Student: The target is the bacterial DNA repair protein RecO: MTNIIRCRGLILKTTPFKESSLIASVLTDISGKVQLLAKGVRRPKSKICGAMEPFNLDEIIYYKREFKEMYNLSDAVVIDDFEQIRNVPKKVNAALVLCEFYNKTVPPEDVNAEAFSLLLNFLKTLEKSDTTDARSLAVGFLVKALSGSGVMPHLENCVCCRGPVAKNNGKIEFSISAGGIVCHRHHDDTVVFLKRPTFDALKNIYSQEWHRIDSETSGEIEGFLVDYMYVHLNHTRLNTLKYLK

The starting binder is a 68-residue minibinder: MTEEQLATRVHARFLSLVRDRGAESPGDLRRTWEETRAWARRRGLSEEVIEVARRILREYPELDRALR

Modelled complex:
């Protein structure tokens, strides 16, 4: 059975295929993440040639077939190409990190309107931001995205017993394996000690609109993300996280 | 478009390929950069644009070292 699907899509990744075609990984607003074959798109006269660029927001039409892992793209029209991101290397890097995150963590065809909305909001915010905030935005939005992936860190009380968590010299003990802050009774060998600004930043990310995170705190959150995603998101590693500046 | 804007397009192409291929070794990074340069030349971009794009990579020590 073949259904014609019209939706919005954010291009996560493209791969050349044969002489004139592309395979695109696309996060859609209504059908989750899909793999689309764009036949002939690299030919000089292709009307959709410019639509298949990473982090474009497109309106797309494709043919969905049961028991297939890849669908034929019929049409794509650019809604927003995020030109101000594309003109700034640091913003390009930040956008590519978030695209990599979603490409590796969103299951195929699992409807995830939150993932689509968060990535779109990230791109819009990044485009309008000061260039010096690109890293802070990318880090903050990656932390937000943990909730949508079902692995939100537990920051309110001991994740194991719900008891109070004592501060050790102003630092908070966080168990990577347990996925939350821990009291002394539940300390384990994956515990990291979060500096107070880092713990506060993590809490603020989930409780309010994004605001700037300083360079030292951003670096600590990046290290946290490396360990946390590996343990909780099926050994996910982001190849480009280290190129944030 | 300015020279810098065009160079940023070359930069974006390079990093997109690095990300998507998981290029980490110096050899993989060099091959990816050479492919990016070839892509840029096929698009008619000047050697000046390509050189500006190469200079952007100096802000990323791992990439810069691999492409020396």
């Amino acid at each position: 059975m073949t259904n014609i699907i019209r939706c919005r899509g954010l291009i996560l990744k493209t791969t050349p295929f044969k002489e004139s075609s592309l395979i695109a990984s696309v996060l859609t607003d209504i059908s989750g993440k899909v793999q689309l074959l764009a036949k002939g798109v690299r030919r000089p006269k292709s009307k959709i040639c410019g639509a298949m660029e990473p982090f474009n927001l497109d309106e797309i039409i494709y043919y969905k077939r049961e028991f297939k892992e890849m669908y034929n793209l019929s049409d794509a029209v650019v809604i927003d190409d995020f030109e101000q991101i594309r003109n700034v290397p640091k913003k390009v890097n930040a956008a590519l990190v978030l695209c990599e995150f979603y490409n590796k963590t969103v299951p195929p065809e699992d409807v995830n309107a939150e993932a689509f909305s968060l990535l779109l909001n990230f791109l819009k915010t990044l485009e309008k931001s000061d260039t010096t905030d690109a890293r802070s935005l990318a880090v903050g939005f990656l932390v937000k995205a943990l909730s949508g992936s079902g692995v939100m860190p537990h920051l309110e009380n001991c994740v194991c017993c719900r008891g109070p968590v004592a501060k050790n010299n102003g630092k908070i003990e966080f168990s990577i394996s347990a996925g939350g802050i821990v009291c002394h009774r539940h300390h384990d060998d994956t515990v990291v000690f979060l500096k107070r600004p880092t713990f506060d930043a993590l809490k603020n990310i989930y409780s309010q609109e994004w605001h700037r995170i300083d360079s030292e705190t951003s670096g600590e959150i990046e290290g946290f993300l490396v360990d946390y995603m590996y343990v909780h998101l099926n050994h996910t590693r982001l190849n480009t996280l280290k190129y944030l500046k | 478009m300015t020279e810098e804007q065009l160079a940023t397009r070359v930069h974006a192409r390079f990093l997109s390929l690095v990300r998507d291929r998981g290029a980490e070794s110096p050899g993989d990074l060099r091959r990816t950069w050479e492919e990016t340069r070839a892509w840029a030349r096929r698009r008619g971009l000047s050697e000046e644009v390509i050189e500006v794009a190469r200079r952007i990579l100096r802000e990323y020590p791992e990439l810069d070292r691999a492409l020396r």

Where do they meet?

Tutor: The binder lies mainly against the target's helical stretch from Arg86 to Glu100, flanked by Lys13, Pro54, Phe55 and the segment from Asn239 to Lys245. All structures and binding changes here are computed predictions, not laboratory measurements.

Student: Binder Glu59, in helix 3, rests against target Lys245 and hydrogen-bonds to it through the backbone. E59I: keep or toss?

Tutor: Toss; predicted binding worsens greatly. Isoleucine only grazes target Pro89 and Lys245, and two hydrogen bonds from helix 1 disappear. An acid probably suits the neighboring lysine better.

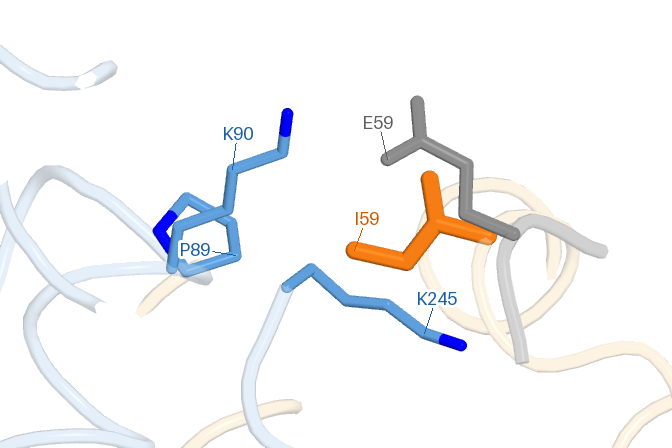
E59I near target Pro89 and Lys245, with the old side chain gray, the new one orange and target residues blue. Only one of the repeated predictions is pictured each time, with dashes for its possible hydrogen bonds; the text goes by what most predictions agree on, which may be fewer bonds.

Student: Binder Arg19 touches target Glu100, Thr240 and Asn239, Glu59 meets Lys245, and Leu63 meets Tyr243. Where does R19K with E59Y and L63S land?

Tutor: Far below the start, with no reliable pose predicted. Losing both the acid and the leucine may loosen that end, but the mutations cannot be separated.

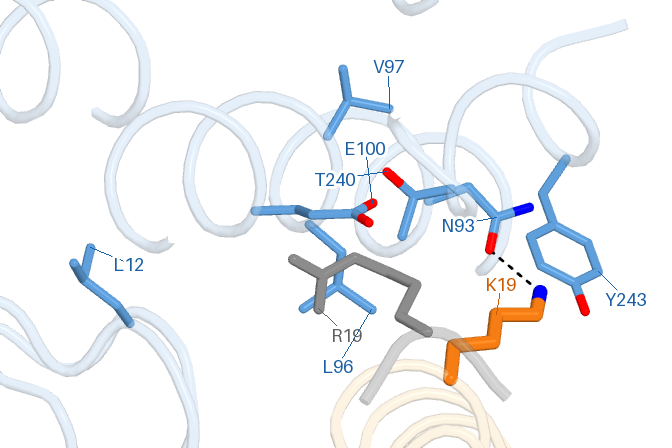
R19K with target Leu96, Glu100 and Thr240.

Student: In helix 1, binder Ser16 skims target Pro54 and Leu96. Does S16V, with R19P at that same arginine, leave binding unchanged?

Tutor: No, predicted binding goes down. Valine reaches target Pro54, but proline hardly meets Asn239, and the backbone hydrogen bond there is gone. Proline may distort the helix.

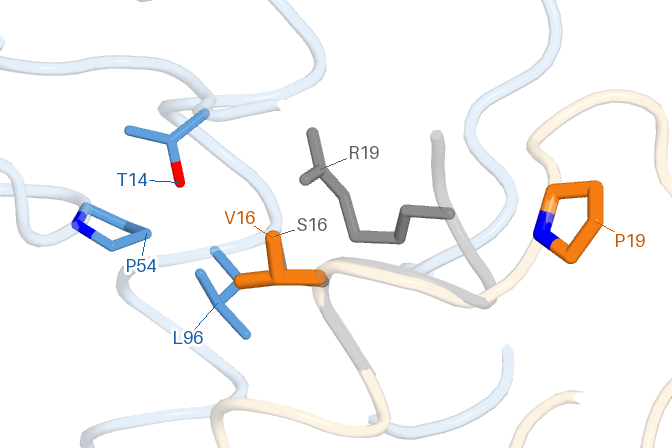
R19P and S16V with target Thr14, Pro54 and Leu96, the old binder laid onto the new pose.

Student: Binder Arg9 hydrogen-bonds to target Asn87 and the Arg86 backbone, Ala12 brushes Val92 and Leu96, and Leu63 meets Tyr243. Where does R9K with A12P and L63V stand?

Tutor: Far behind in the prediction, without a credible pose. A proline midway along the main binding helix is a plausible culprit, though untested alone.

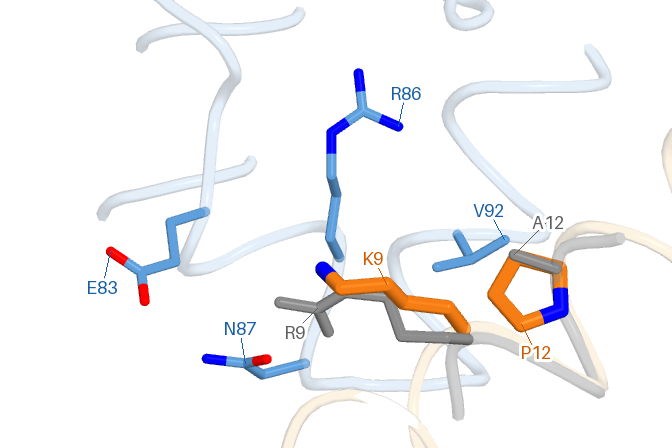
R9K and A12P with target Arg86, Asn87 and Val92, the mutant laid onto the earlier pose.

Student: Binder His11 lies against target Pro89 and hydrogen-bonds to Asn93. Tighter or looser after H11Y?

Tutor: Much tighter, the model predicts. Tyrosine retains both interactions and also presses against target Asn93, so its larger ring probably fills the space better. This becomes the working design.

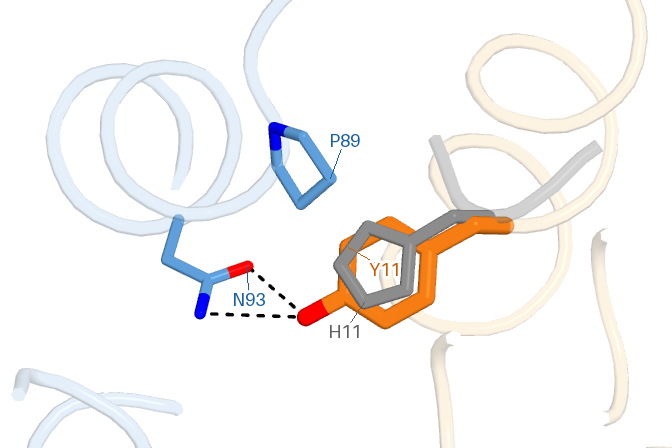
H11Y with target Pro89 and Asn93.

Student: Binder Ala12 now touches target Val92, Arg19 still reaches Glu100, Thr240 and Asn239, and Arg21 grazes Asn239. A12M, R19K and R21D: keep or toss?

Tutor: Toss; predicted binding worsens. Methionine adds target Pro54, Phe55 and Arg86, but lysine keeps only the Asn239 backbone bond and aspartate finds no stable partner. Binder Asp20 also ends up near target Glu100, where repulsion may offset the added packing.

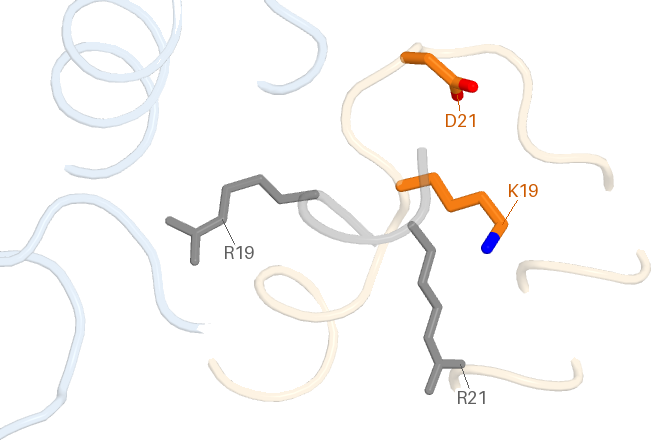
R19K and R21D, the old binder laid onto the new pose, with no target residue close enough to draw.

Student: Binder Arg19 also hydrogen-bonds to the backbone of target Leu12. Where does R19G alone land?

Tutor: On par in the prediction, so the working design stays. Glycine keeps just the backbone bond to target Asn239, suggesting that the arginine side chain adds little overall.

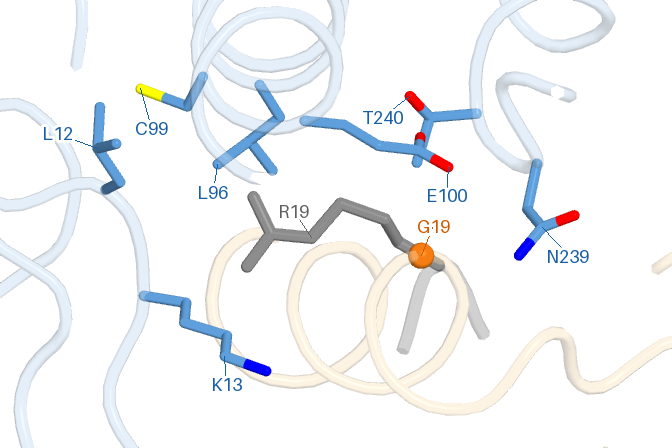
R19G with target Leu12, Glu100, Asn239 and Thr240.

Student: Binder Ala12 touches target Val92, and Ser16 skims Pro54 and Leu96. Do A12L and S16A leave binding unchanged?

Tutor: No, predicted binding goes up, and both join the working design. Leucine spans target Pro54, Phe55 and Val92, while alanine just brushes Leu96. Covering that hydrophobic patch is the likely gain, though the two mutations come together.

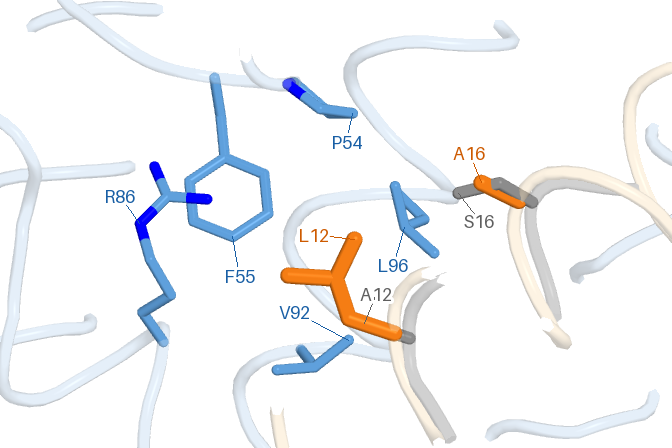
A12L and S16A with target Pro54, Phe55, Val92 and Leu96.

Student: Binder Asp20 sits against target Lys13, and Ile56, in helix 3, against Pro89. Where does D20A with I56L stand?

Tutor: Behind the working design, as modelled. Leucine still meets target Pro89, but alanine shifts to Thr15, and binder Arg19 loses its Asn239 bond. A polar residue may hold this end in place better.

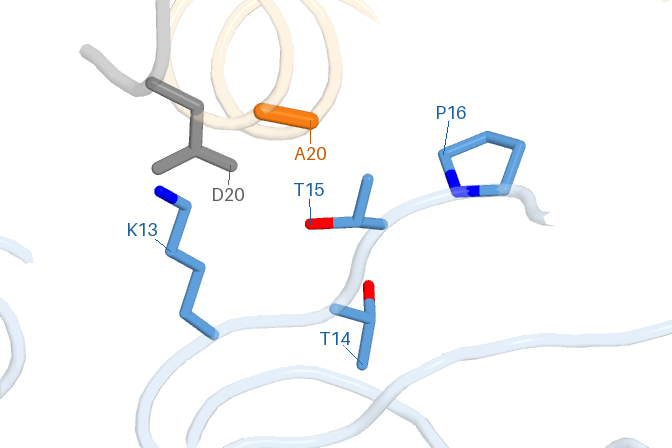
D20A with target Lys13 and Thr15.

Student: Binder Arg9 engages target Arg86 and Asn87, and Leu12 covers Pro54, Phe55 and Val92. Tighter or looser with R9F and L12F?

Tutor: Much looser by prediction, with no dependable pose. Phenylalanine cannot make arginine's hydrogen bonds, and two bulky rings may crowd the site.

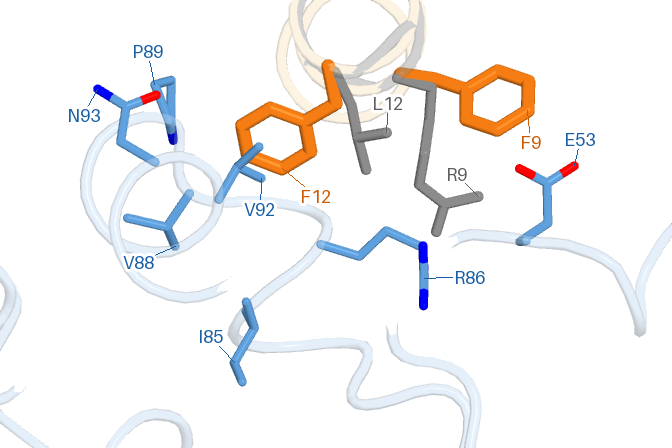
L12F and R9F with target Arg86 and Val92, the mutant laid onto the earlier pose.

Student: With Leu12 in the binder, Arg19 has the same partners as before. R19G here: keep or toss?

Tutor: Either; predicted binding is essentially unaffected, and arginine stays. The backbone bond to target Asn239 survives and binder Ala16 settles against Leu96. Again the side chain looks dispensable.

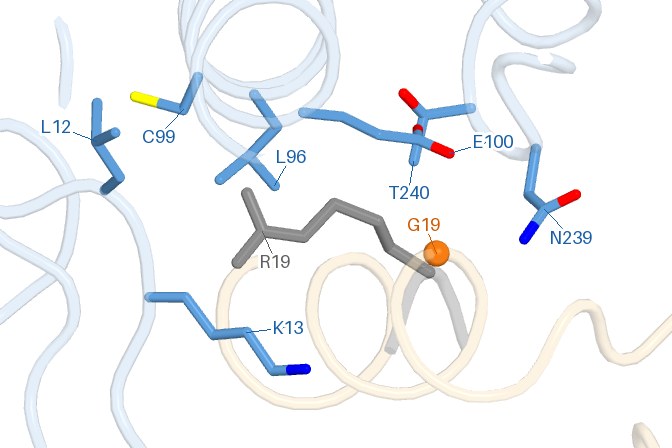
R19G with target Leu96, Glu100, Asn239 and Thr240.

Student: Binder Leu15 touches target Asn93, Leu96 and Tyr243, and Asp20 touches Lys13. Where does R19G land together with L15M and D20N?

Tutor: Above the working design in the prediction, so all three carry forward. Methionine keeps only target Tyr243, glycine keeps Asn239, and asparagine keeps Lys13. Since R19G alone is neutral, the other two probably contribute, perhaps by removing an acid near target Glu100. The contacts themselves don't explain the gain.

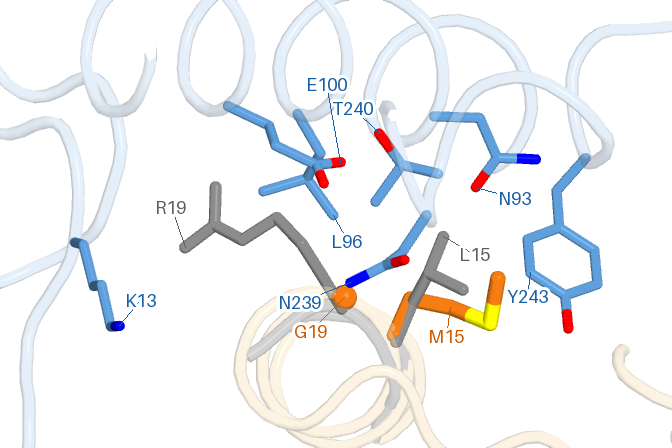
R19G and L15M with target Leu96, Asn239 and Tyr243.

Student: Binder Tyr60, in a loop, hydrogen-bonds to target Asn93 and touches Tyr243 and Lys245. Leu63, in helix 4, also touches Tyr243. Do Y60I and L63F leave binding unchanged?

Tutor: Yes, roughly unchanged in the model, and neither is adopted. Both new residues contact target Tyr243, so hydrophobic packing may matter more here than the lost hydrogen bond.

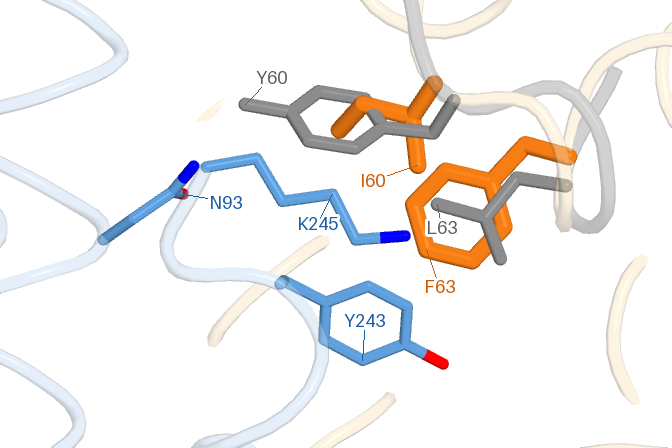
Y60I and L63F with target Asn93, Tyr243 and Lys245.

Student: Binder Leu12 covers target Pro54, Phe55 and Val92, Ile56 meets Pro89, and Glu62 grazes Lys242. Where does L12I with I56T and E62Y stand?

Tutor: Behind, by prediction. Threonine keeps target Pro89 and tyrosine contacts Lys242 and Tyr243, but isoleucine trades Pro54 and Phe55 for Arg86. Its branching near the backbone may suit that patch poorly.

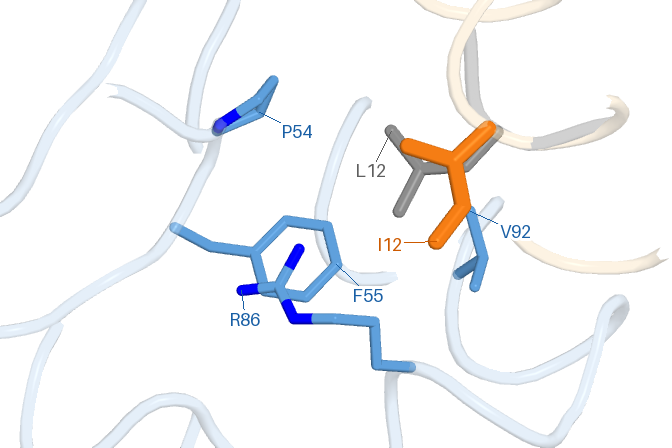
L12I with target Pro54, Phe55, Arg86 and Val92.

Student: Binder Val18 and Leu63 both lean on target Tyr243. Tighter or looser after V18I and L63M?

Tutor: Neither, really, in the model, so the working design stands. Methionine holds target Tyr243, while isoleucine exchanges it for a backbone bond to Asn239. These modest hydrophobic swaps seem tolerated.

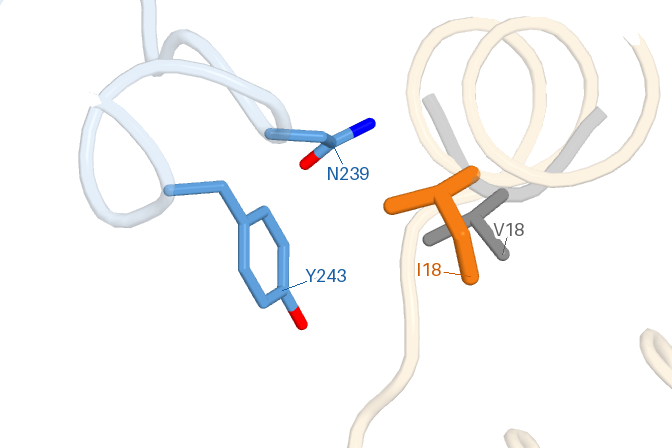
V18I with target Asn239 and Tyr243.

Student: Binder Tyr11 covers target Pro89, Val92 and Asn93, Ile56 meets Pro89, and Leu63 meets Tyr243. Y11S, I56F and L63N: keep or toss?

Tutor: Toss; predicted binding worsens sharply. Phenylalanine still touches target Pro89 and asparagine hydrogen-bonds to Tyr243, but serine makes no lasting contact. Losing the ring is the likeliest cause, though it isn't isolated.

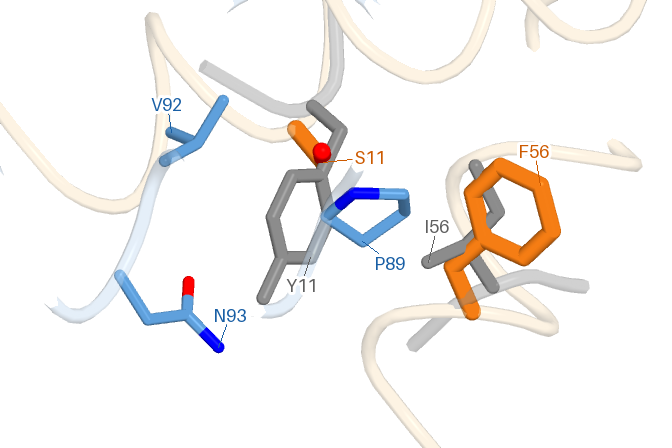
Y11S and I56F with target Pro89, Val92 and Asn93.

Student: Binder Arg9 bonds to target Arg86 and Asn87, and Ala16 rests on Leu96. Where does R9E with A16E land?

Tutor: Below the working design, as predicted. Binder Glu16 hydrogen-bonds to target Thr14 and touches Pro54, but Glu9 loses the arginine's bonds and sits near target Glu53. That loss and the repulsion probably outweigh the gains.

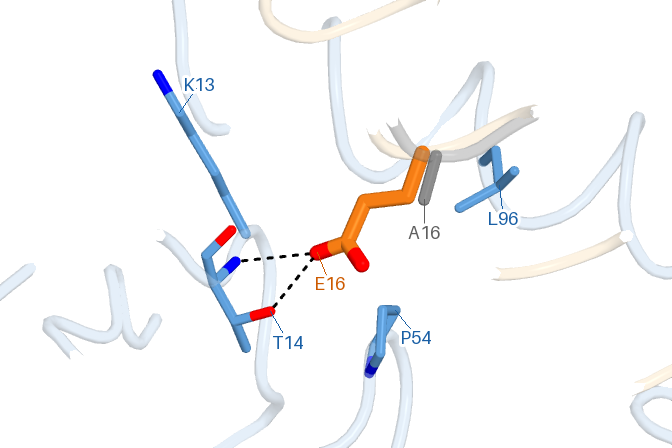
A16E with target Thr14, Pro54 and Leu96.

Student: Binder Tyr11 hydrogen-bonds to target Asn93 and also lies on Pro89 and Val92. Does Y11H leave binding unchanged?

Tutor: Yes, predicted binding is about the same, and tyrosine stays. Histidine keeps the hydrogen bond and contacts target Pro89 and Val92. Given the large earlier gain from H11Y, the intervening mutations may have made the choice of ring less important.

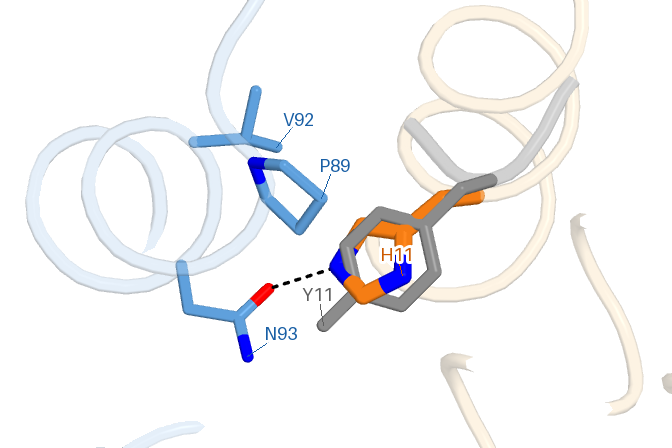
Y11H with target Pro89, Val92 and Asn93.

Student: Which design is best overall?

Tutor: The one carrying H11Y, A12L, L15M, S16A, R19G and D20N. It is predicted to bind far better than the start, with a confidently modelled interface.

Its sequence is: MTEEQLATRVYLRFMALVGNRGAESPGDLRRTWEETRAWARRRGLSEEVIEVARRILREYPELDRALR

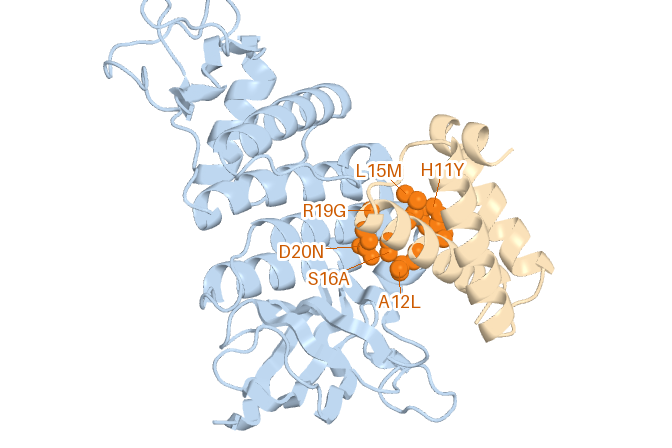
The final complex, target pale blue and binder pale orange, with side chains that differ from the start as orange spheres.

Student: So what does this target want from a binder?

Tutor: The predictions favor an interface carried mainly by helix 1. Binder position 11 wants a ring that covers target Pro89 and Val92 and hydrogen-bonds to Asn93. Position 12 does best with leucine on target Pro54, Phe55 and Val92, alongside a small residue at 16. Arginine at 9 engages target Arg86 and Asn87. Position 19 seems to need only its backbone, for target Asn239, with polar asparagine at 20 beside Lys13.

Farther along, they favor hydrophobic side chains at binder positions 15, 18, 60 and 63 around target Tyr243, isoleucine at 56 against Pro89, and glutamate at 59 beside Lys245.

They argue against isoleucine at binder position 59. With less certainty, because these come in combinations, they also disfavor proline in helix 1, replacing Arg9, phenylalanine or isoleucine at 12, small polar residues at 11 or 63, and acids close to target Glu53 or Glu100.